A tryptophan in the N-terminal loop marked one end of the binding site on the target, a DUF317 domain-containing protein from Streptomycetaceae. From there the site ran along a β-strand and onto neighboring helical residues. The binder was a 67-residue miniprotein. All structures and binding outcomes were computed, not measured.

Target sequence: MTWASWTTRGVYSGHGGVLTEEVGPLSGDLTVHTTWADDTAQITVQYTDAADWFTMSGSPVPCSSEEESRSLHEAVVNAVRRGSAATVPAACLEPDRPAGESAAE

Starting binder sequence: GFKLEDYFVYELEMRNSKGKVIKMLELIPKDKSIEIIEPPEELAKKGYRLVSVTKDENGIYHYRFEQ

This is the structural model for those sequences.
């Protein structure tokens, strides 16, 4: 199975932190973890060195390659630094552009 | 001199199914007056080399080191 994981430790969130599905906003010294497999990226966060991981809102997202997962992880880390109840940013940023009419699933 | 306390320090680790491992540090100065001119000896002793310096939209330099 093809996969990649990206972990960035020590990300101090901006004001308002990041929005998680399990506990709402999380702010402080965060560790961000992105996993890629099966054309999908999963993004989770924890307080650094804690035991519990929380799902960053907007996860999971489509992700078609290891290279794309790297770009996505970097965008997520930047969003966490910005704060303001951050959610997973759009990796490809084509919000209204049809890409071969496959969006009907 | 170089003081690690003057920086936000991010530790990145990447792994993949091919057995690739990358370890990096990203240092972001807490103050615009802080600058890295030479790789700090502290980081060089741990095997890190400066591989990237980028400037963000606020004029702050981001220094990336790879092990």
């Amino acid at each position: 199975m093809t996969w990649a994981s990206w972990t960035t430790r020590g990300v101090y969130s901006g004001h308002g932190g990041v929005l998680t599905e399990e506990v709402g906003p999380l702010s402080g010294d965060l560790t961000v973890h992105t996993t890629w497999a099966d054309d999908t990226a999963q993004i989770t966060v924890q307080y650094t060195d804690a035991a519990d991981w929380f799902t960053m809102s907007g996860s999971p997202v489509p992700c078609s390659s290891e290279e794309e997962s790297r770009s996505l992880h970097e965008a997520v880390v930047n969003a966490v630094r910005r704060g303001s109840a951050a959610t997973v940013p759009a990796a490809c940023l084509e919000p209204d552009r049809p890409a071969g009419e496959s969006a009907a699933e | 001199g170089f003081k690690l306390e003057d920086y936000f320090v991010y530790e990145l680790e990447m792994r993949n199914s091919k057995g690739k491992v990358i370890k990096m540090l990203e240092l972001i100065p807490k103050d615009k007056s802080i600058e890295i001119i030479e790789p700090p000896e502290e980081l060089a002793k741990k095997g890190y080399r400066l591989v990237s310096v980028t400037k963000d939209e606020n004029g702050i330099y981001h220094y990336r080191f790879e092990q």

In the starting model, the binder's first strand paired with the target's, with backbone hydrogen bonds joining binder E11, E13, R15 and S17 to target R9, T7, S5 and the tryptophan, W3, respectively. Binder M14 and N16 reached target E66, while binder Y10 and E26 met target R81. Each trial was compared with the parent sequence, the best design up to that point.

Following L12F, in the first strand, the binder was predicted to bind more weakly. The leucine had only grazed target T7, T8 and H73, whereas the phenylalanine rested against W6 and H73. The added contact brought no benefit, suggesting that a large ring fitted poorly there. The mutation was discarded.

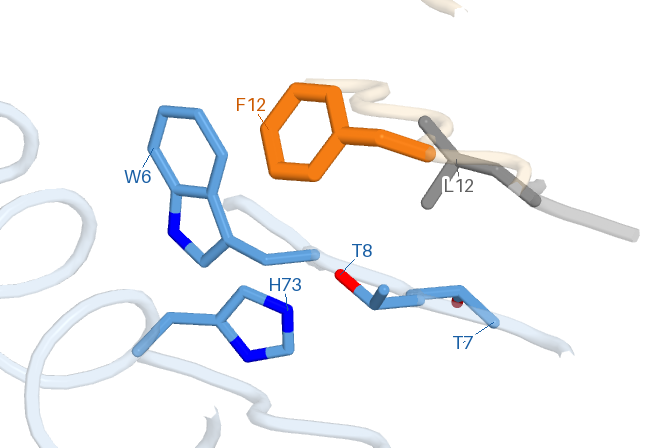
L12F beside target W6, T7, T8 and H73, with the old side chain in gray, the new one in orange and target residues in blue. In every panel, a dashed line is a polar contact in that particular model; the text counts only contacts that most of the models share.

If S17L were made, binding would probably be severely compromised. This loop serine had lain against target T2 and W3, hydrogen-bonding to the W3 backbone. The variant could not be placed reliably on the target, so its contacts offered no explanation. Serine was retained.

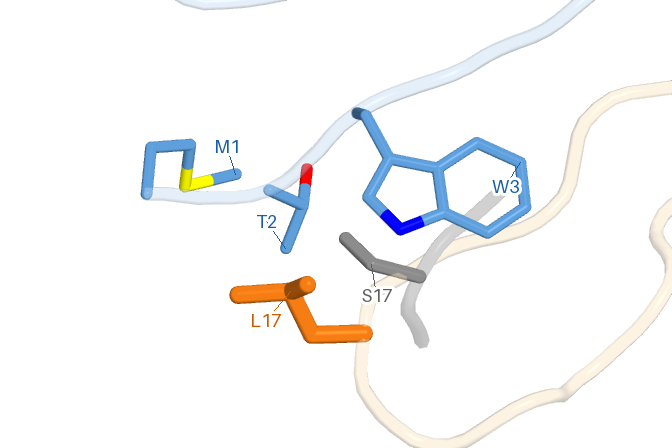
S17L with target M1, T2 and W3.

E11A and N16R, when placed together in the parent sequence, shifted predicted binding unfavorably. Alanine kept the backbone hydrogen bond to target R9 but lost the salt bridge. Arginine formed a salt bridge with target E66, replacing the asparagine's hydrogen bond to E66 and its contact with A4. Either change could have been responsible, and neither was kept.

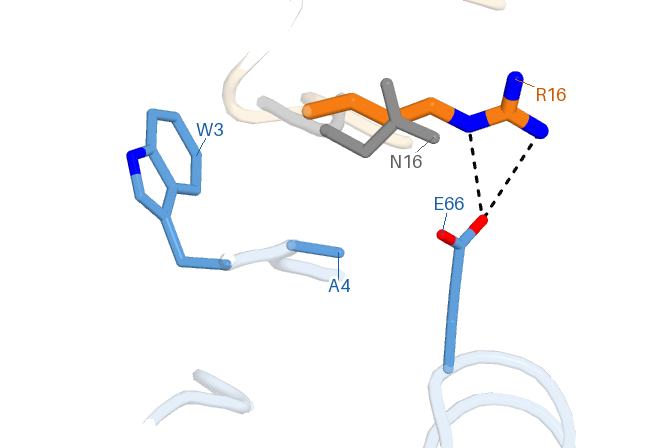
N16R with target W3, A4 and E66.

The E38L variant's computed affinity was about the same as that of the parent sequence. Neither side chain at this loop position touched the target consistently, which probably explained the indifference. The mutation was not adopted.

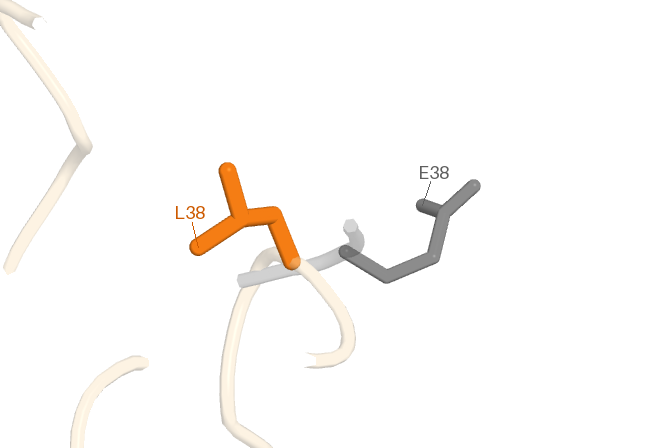
E38L, with the old binder superposed on the new pose and no target residue near enough to draw.

Following N16D and I28V, the binder was predicted to bind much more weakly. Aspartate still touched target A4 but put a negative charge beside E66, where asparagine had made a hydrogen bond. Valine, in the second strand, lost the isoleucine's marginal contact with target R81. The binder moved, and its E11 lost the salt bridge to target R9. Charge repulsion was a plausible cause, although N16D was not tested alone. Both mutations were dropped.

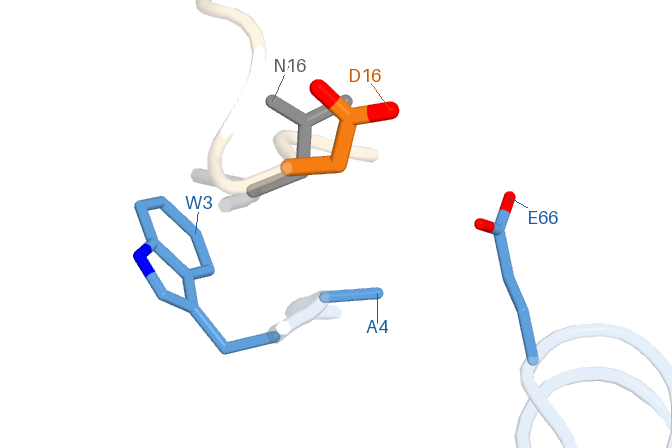
N16D with target W3, A4 and E66.

If Y10N were made, binding would probably be improved. The first-strand tyrosine had contacted target T8 and R81 and hydrogen-bonded to the latter. Asparagine instead lay against T8 and V11. A compact polar side chain may have suited the edge of the paired strands better, though the contacts did not settle why. Y10N entered the parent sequence.

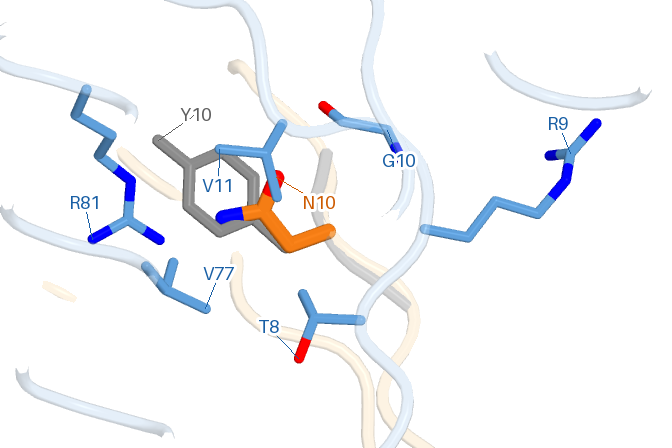
Y10N with target T8, R9, G10, V11, V77 and R81.

L12H and N16H, when introduced together, left predicted binding about where it was. H12 hydrogen-bonded to target T8, which leucine had merely brushed. H16 preserved the hydrogen bond to target E66 but gave up the contact with A4. Binder E57 also gained a salt bridge with target R82. Both histidines appeared tolerable, unless their effects canceled, and neither was carried forward.

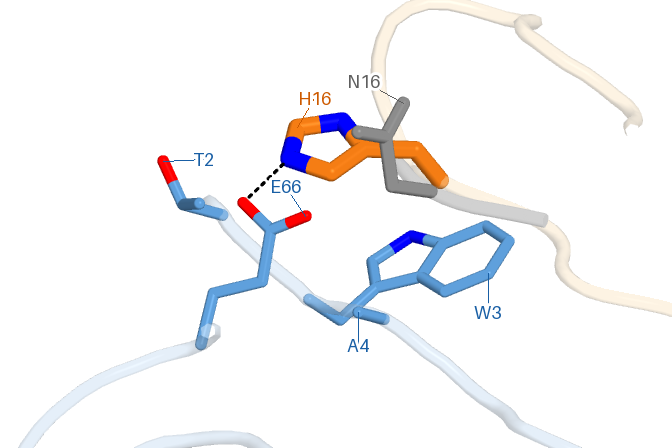
N16H with target T2, W3, A4 and E66.

The variant carrying E26L and I28S had a far lower computed affinity than the parent sequence. Both second-strand positions faced target R81. L26 exchanged a salt bridge for faint contact with V77 and R81, while S28 hydrogen-bonded to the arginine that isoleucine had leaned against. The binder repositioned and lost the bridge from its E11 to target R9. Removing the acid opposite R81 may have been costly, but the effects were not separated. The pair was discarded.

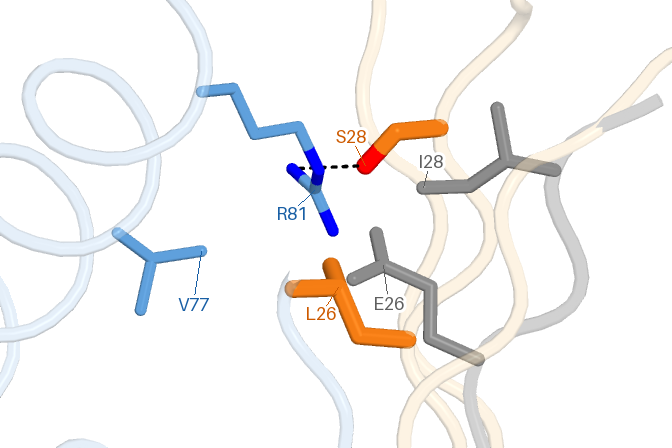
E26L and I28S with target V77 and R81.

Following E26D, the binder was predicted to bind more strongly. The shorter acid only skimmed target R81 in this model, where glutamate had formed a salt bridge. Binder H62 took up contact with R81 as I28 lost it, and binder L12 settled against target T8. The gain may have come from this rearrangement, with a negative charge still near the arginine. E26D was carried forward, and later models showed D26 forming a salt bridge with R81.

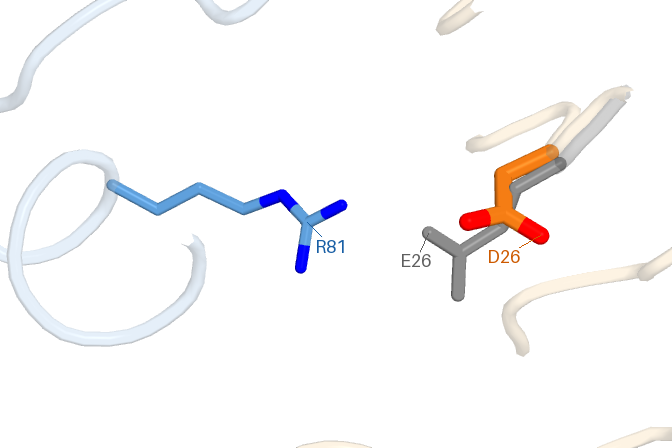
E26D with target R81.

If R15K were made, binding would probably be essentially untouched. Like arginine, lysine lay against target W3 and kept the backbone hydrogen bond to S5, and the bridge from binder E57 to target R82 reappeared. Either long, positive side chain seemed able to cover the tryptophan. Arginine was retained.

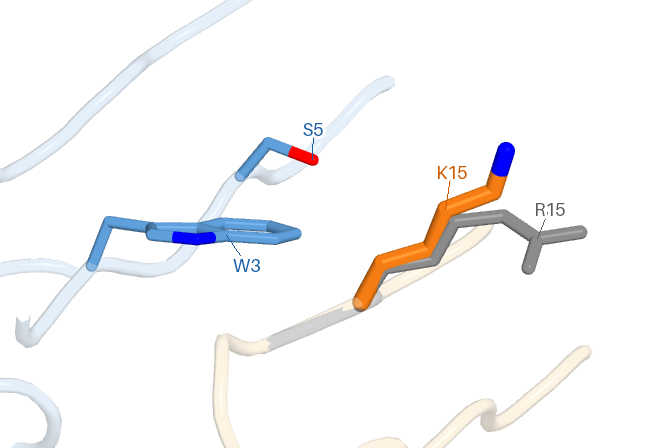
R15K with target W3 and S5.

R49K, when placed in the parent sequence, made no real difference to predicted binding. This third-strand position had no persistent contact with the target before or after, and its charge was preserved. The mutation was not kept.

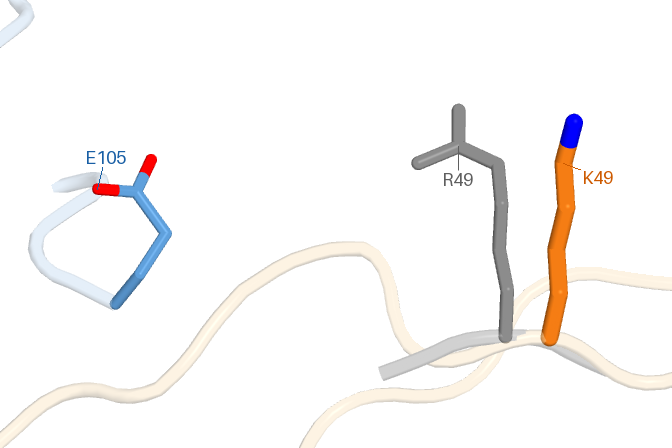
R49K with target E105.

The variant with S17F and I28Q had a higher computed affinity than the parent sequence. Phenylalanine gave up the serine's additional hydrogen bond to the target W3 backbone, but kept the backbone pairing and the contacts with T2 and W3 while also reaching M1. Q28, like isoleucine, made only slight contact with target R81. Binder E57 bridged to target R82, while binder F8, N10 and L12 lost contact with target Y12, V11 and T8, respectively.

A flat ring might have suited the target's N terminus in a way that leucine had not, but neither mutation was tested alone. Both entered the parent sequence.

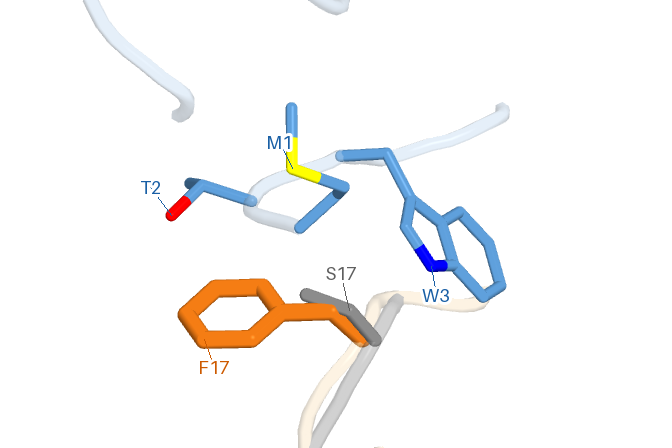
S17F with target M1, T2 and W3.

Following E11Y and L12S, the binder was predicted to bind much more weakly. Tyrosine kept the backbone hydrogen bond to target R9 but could not form the salt bridge, and serine gained a hydrogen bond to target T8. The binder shifted, and its D26 and E57 lost their bridges to target R81 and R82. As with E11A, loss of the acid was a likely contributor, confounded by a second mutation. Neither change was kept.

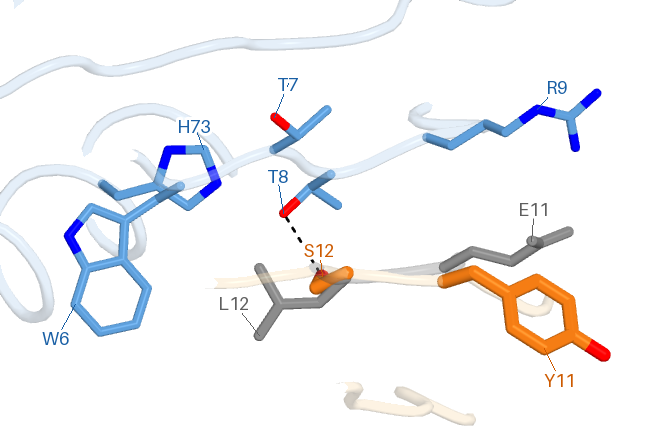
E11Y and L12S with target W6, T7, T8, R9 and H73.

If L12Y were made, binding would probably be heavily compromised. Tyrosine pressed against target W6, replacing the leucine's light contacts with W6, T7, T8 and H73, and binder F17 lost contact with target M1. Together with L12F, this suggested that the space between the target's strand and helix accommodated a six-membered ring poorly. Leucine was retained.

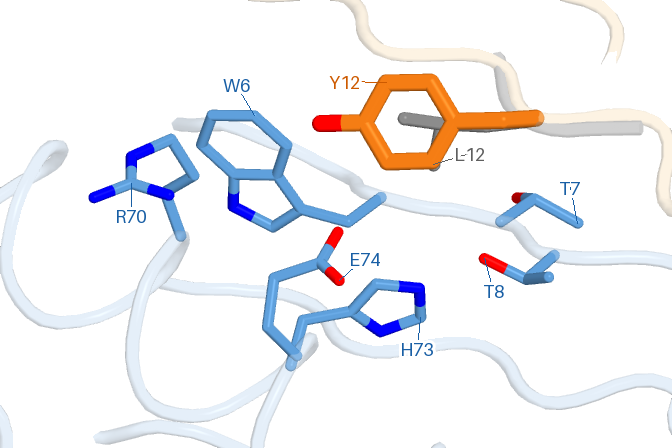
L12Y with target W6, T7, T8, R70, H73 and E74.

E11D and R15K, when combined in the parent sequence, shifted predicted binding sharply for the worse. Both kept their local interactions, including the salt bridge to target R9. Elsewhere, binder D26 lost its bridge to target R81, binder N16 lay less closely against target E66, and binder R64 gained a bridge to target E74 but approached the like-charged R70. Because R15K alone had been neutral in an earlier parent sequence, E11D was the likelier cause, perhaps because the shorter acid strained the fit in reaching R9. Both were discarded.

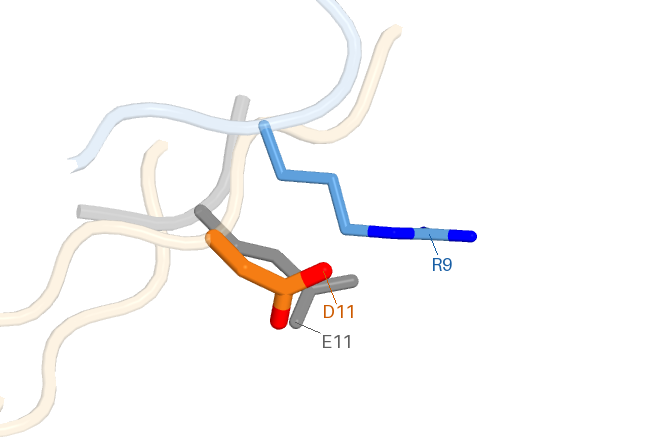
E11D with target R9.

The E13R variant's computed affinity was far below that of the parent sequence. E13 had made a backbone hydrogen bond to target T7 in the middle of the paired strands. No dependable complex was obtained with arginine, so the effect of the charge reversal could not be traced to any contact. Glutamate was retained.

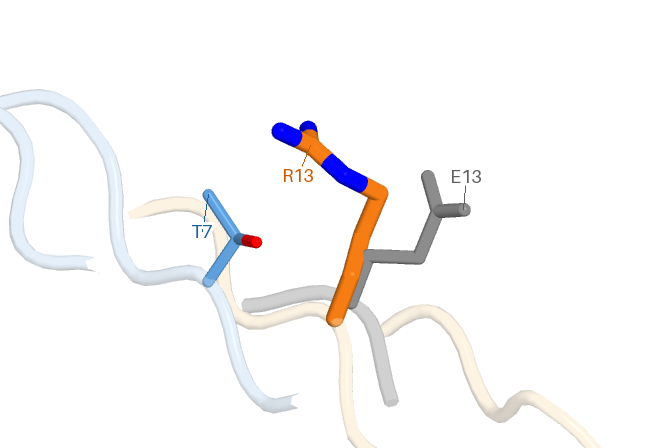
E13R with target T7, the variant superposed on the pose of the parent sequence.

The best design overall carried Y10N, S17F, E26D and I28Q. It was predicted to bind far better than the starting binder, and its interface was modeled with confidence.

Final binder sequence: GFKLEDYFVNELEMRNFKGKVIKMLDLQPKDKSIEIIEPPEELAKKGYRLVSVTKDENGIYHYRFEQ

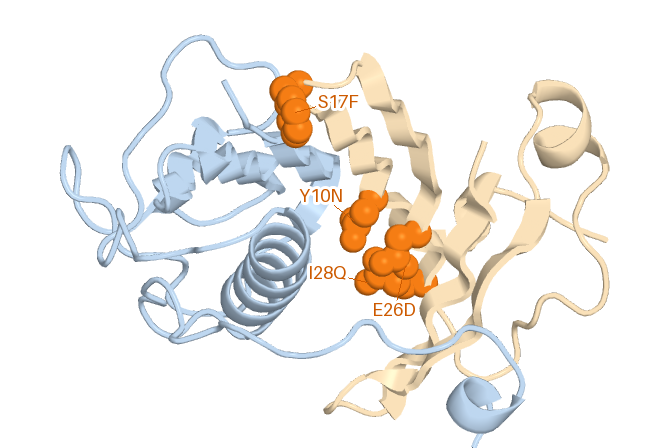
The final complex, with the target in pale blue, the binder in pale orange and the side chains that differ from the start as orange spheres.

Overall, the predictions favored a binder that paired its backbone with target W3, S5, T7 and R9, with glutamate retained at binder positions 11 and 13. They favored asparagine over tyrosine at position 10, where in the final model it touched target T8 and hydrogen-bonded to R81 and the G10 backbone. Binder M14, which was never varied, lay against target W6 and E66. Position 15 accepted arginine or lysine against target W3, and position 16 appeared to suit a neutral hydrogen-bond donor facing target E66. Phenylalanine at position 17, favored in combination with Q28, covered the target's N terminus. On the helix, target R81 was best met by the short acid D26, with binder H62 alongside, and target R82 paired with binder E57.

The predictions argued against phenylalanine or tyrosine at binder position 12, arginine at 13 and leucine at 17. On the weaker evidence of paired mutations, they also disfavored removing or shortening the acid at 11, placing a charge at 16, and removing the acid at 26.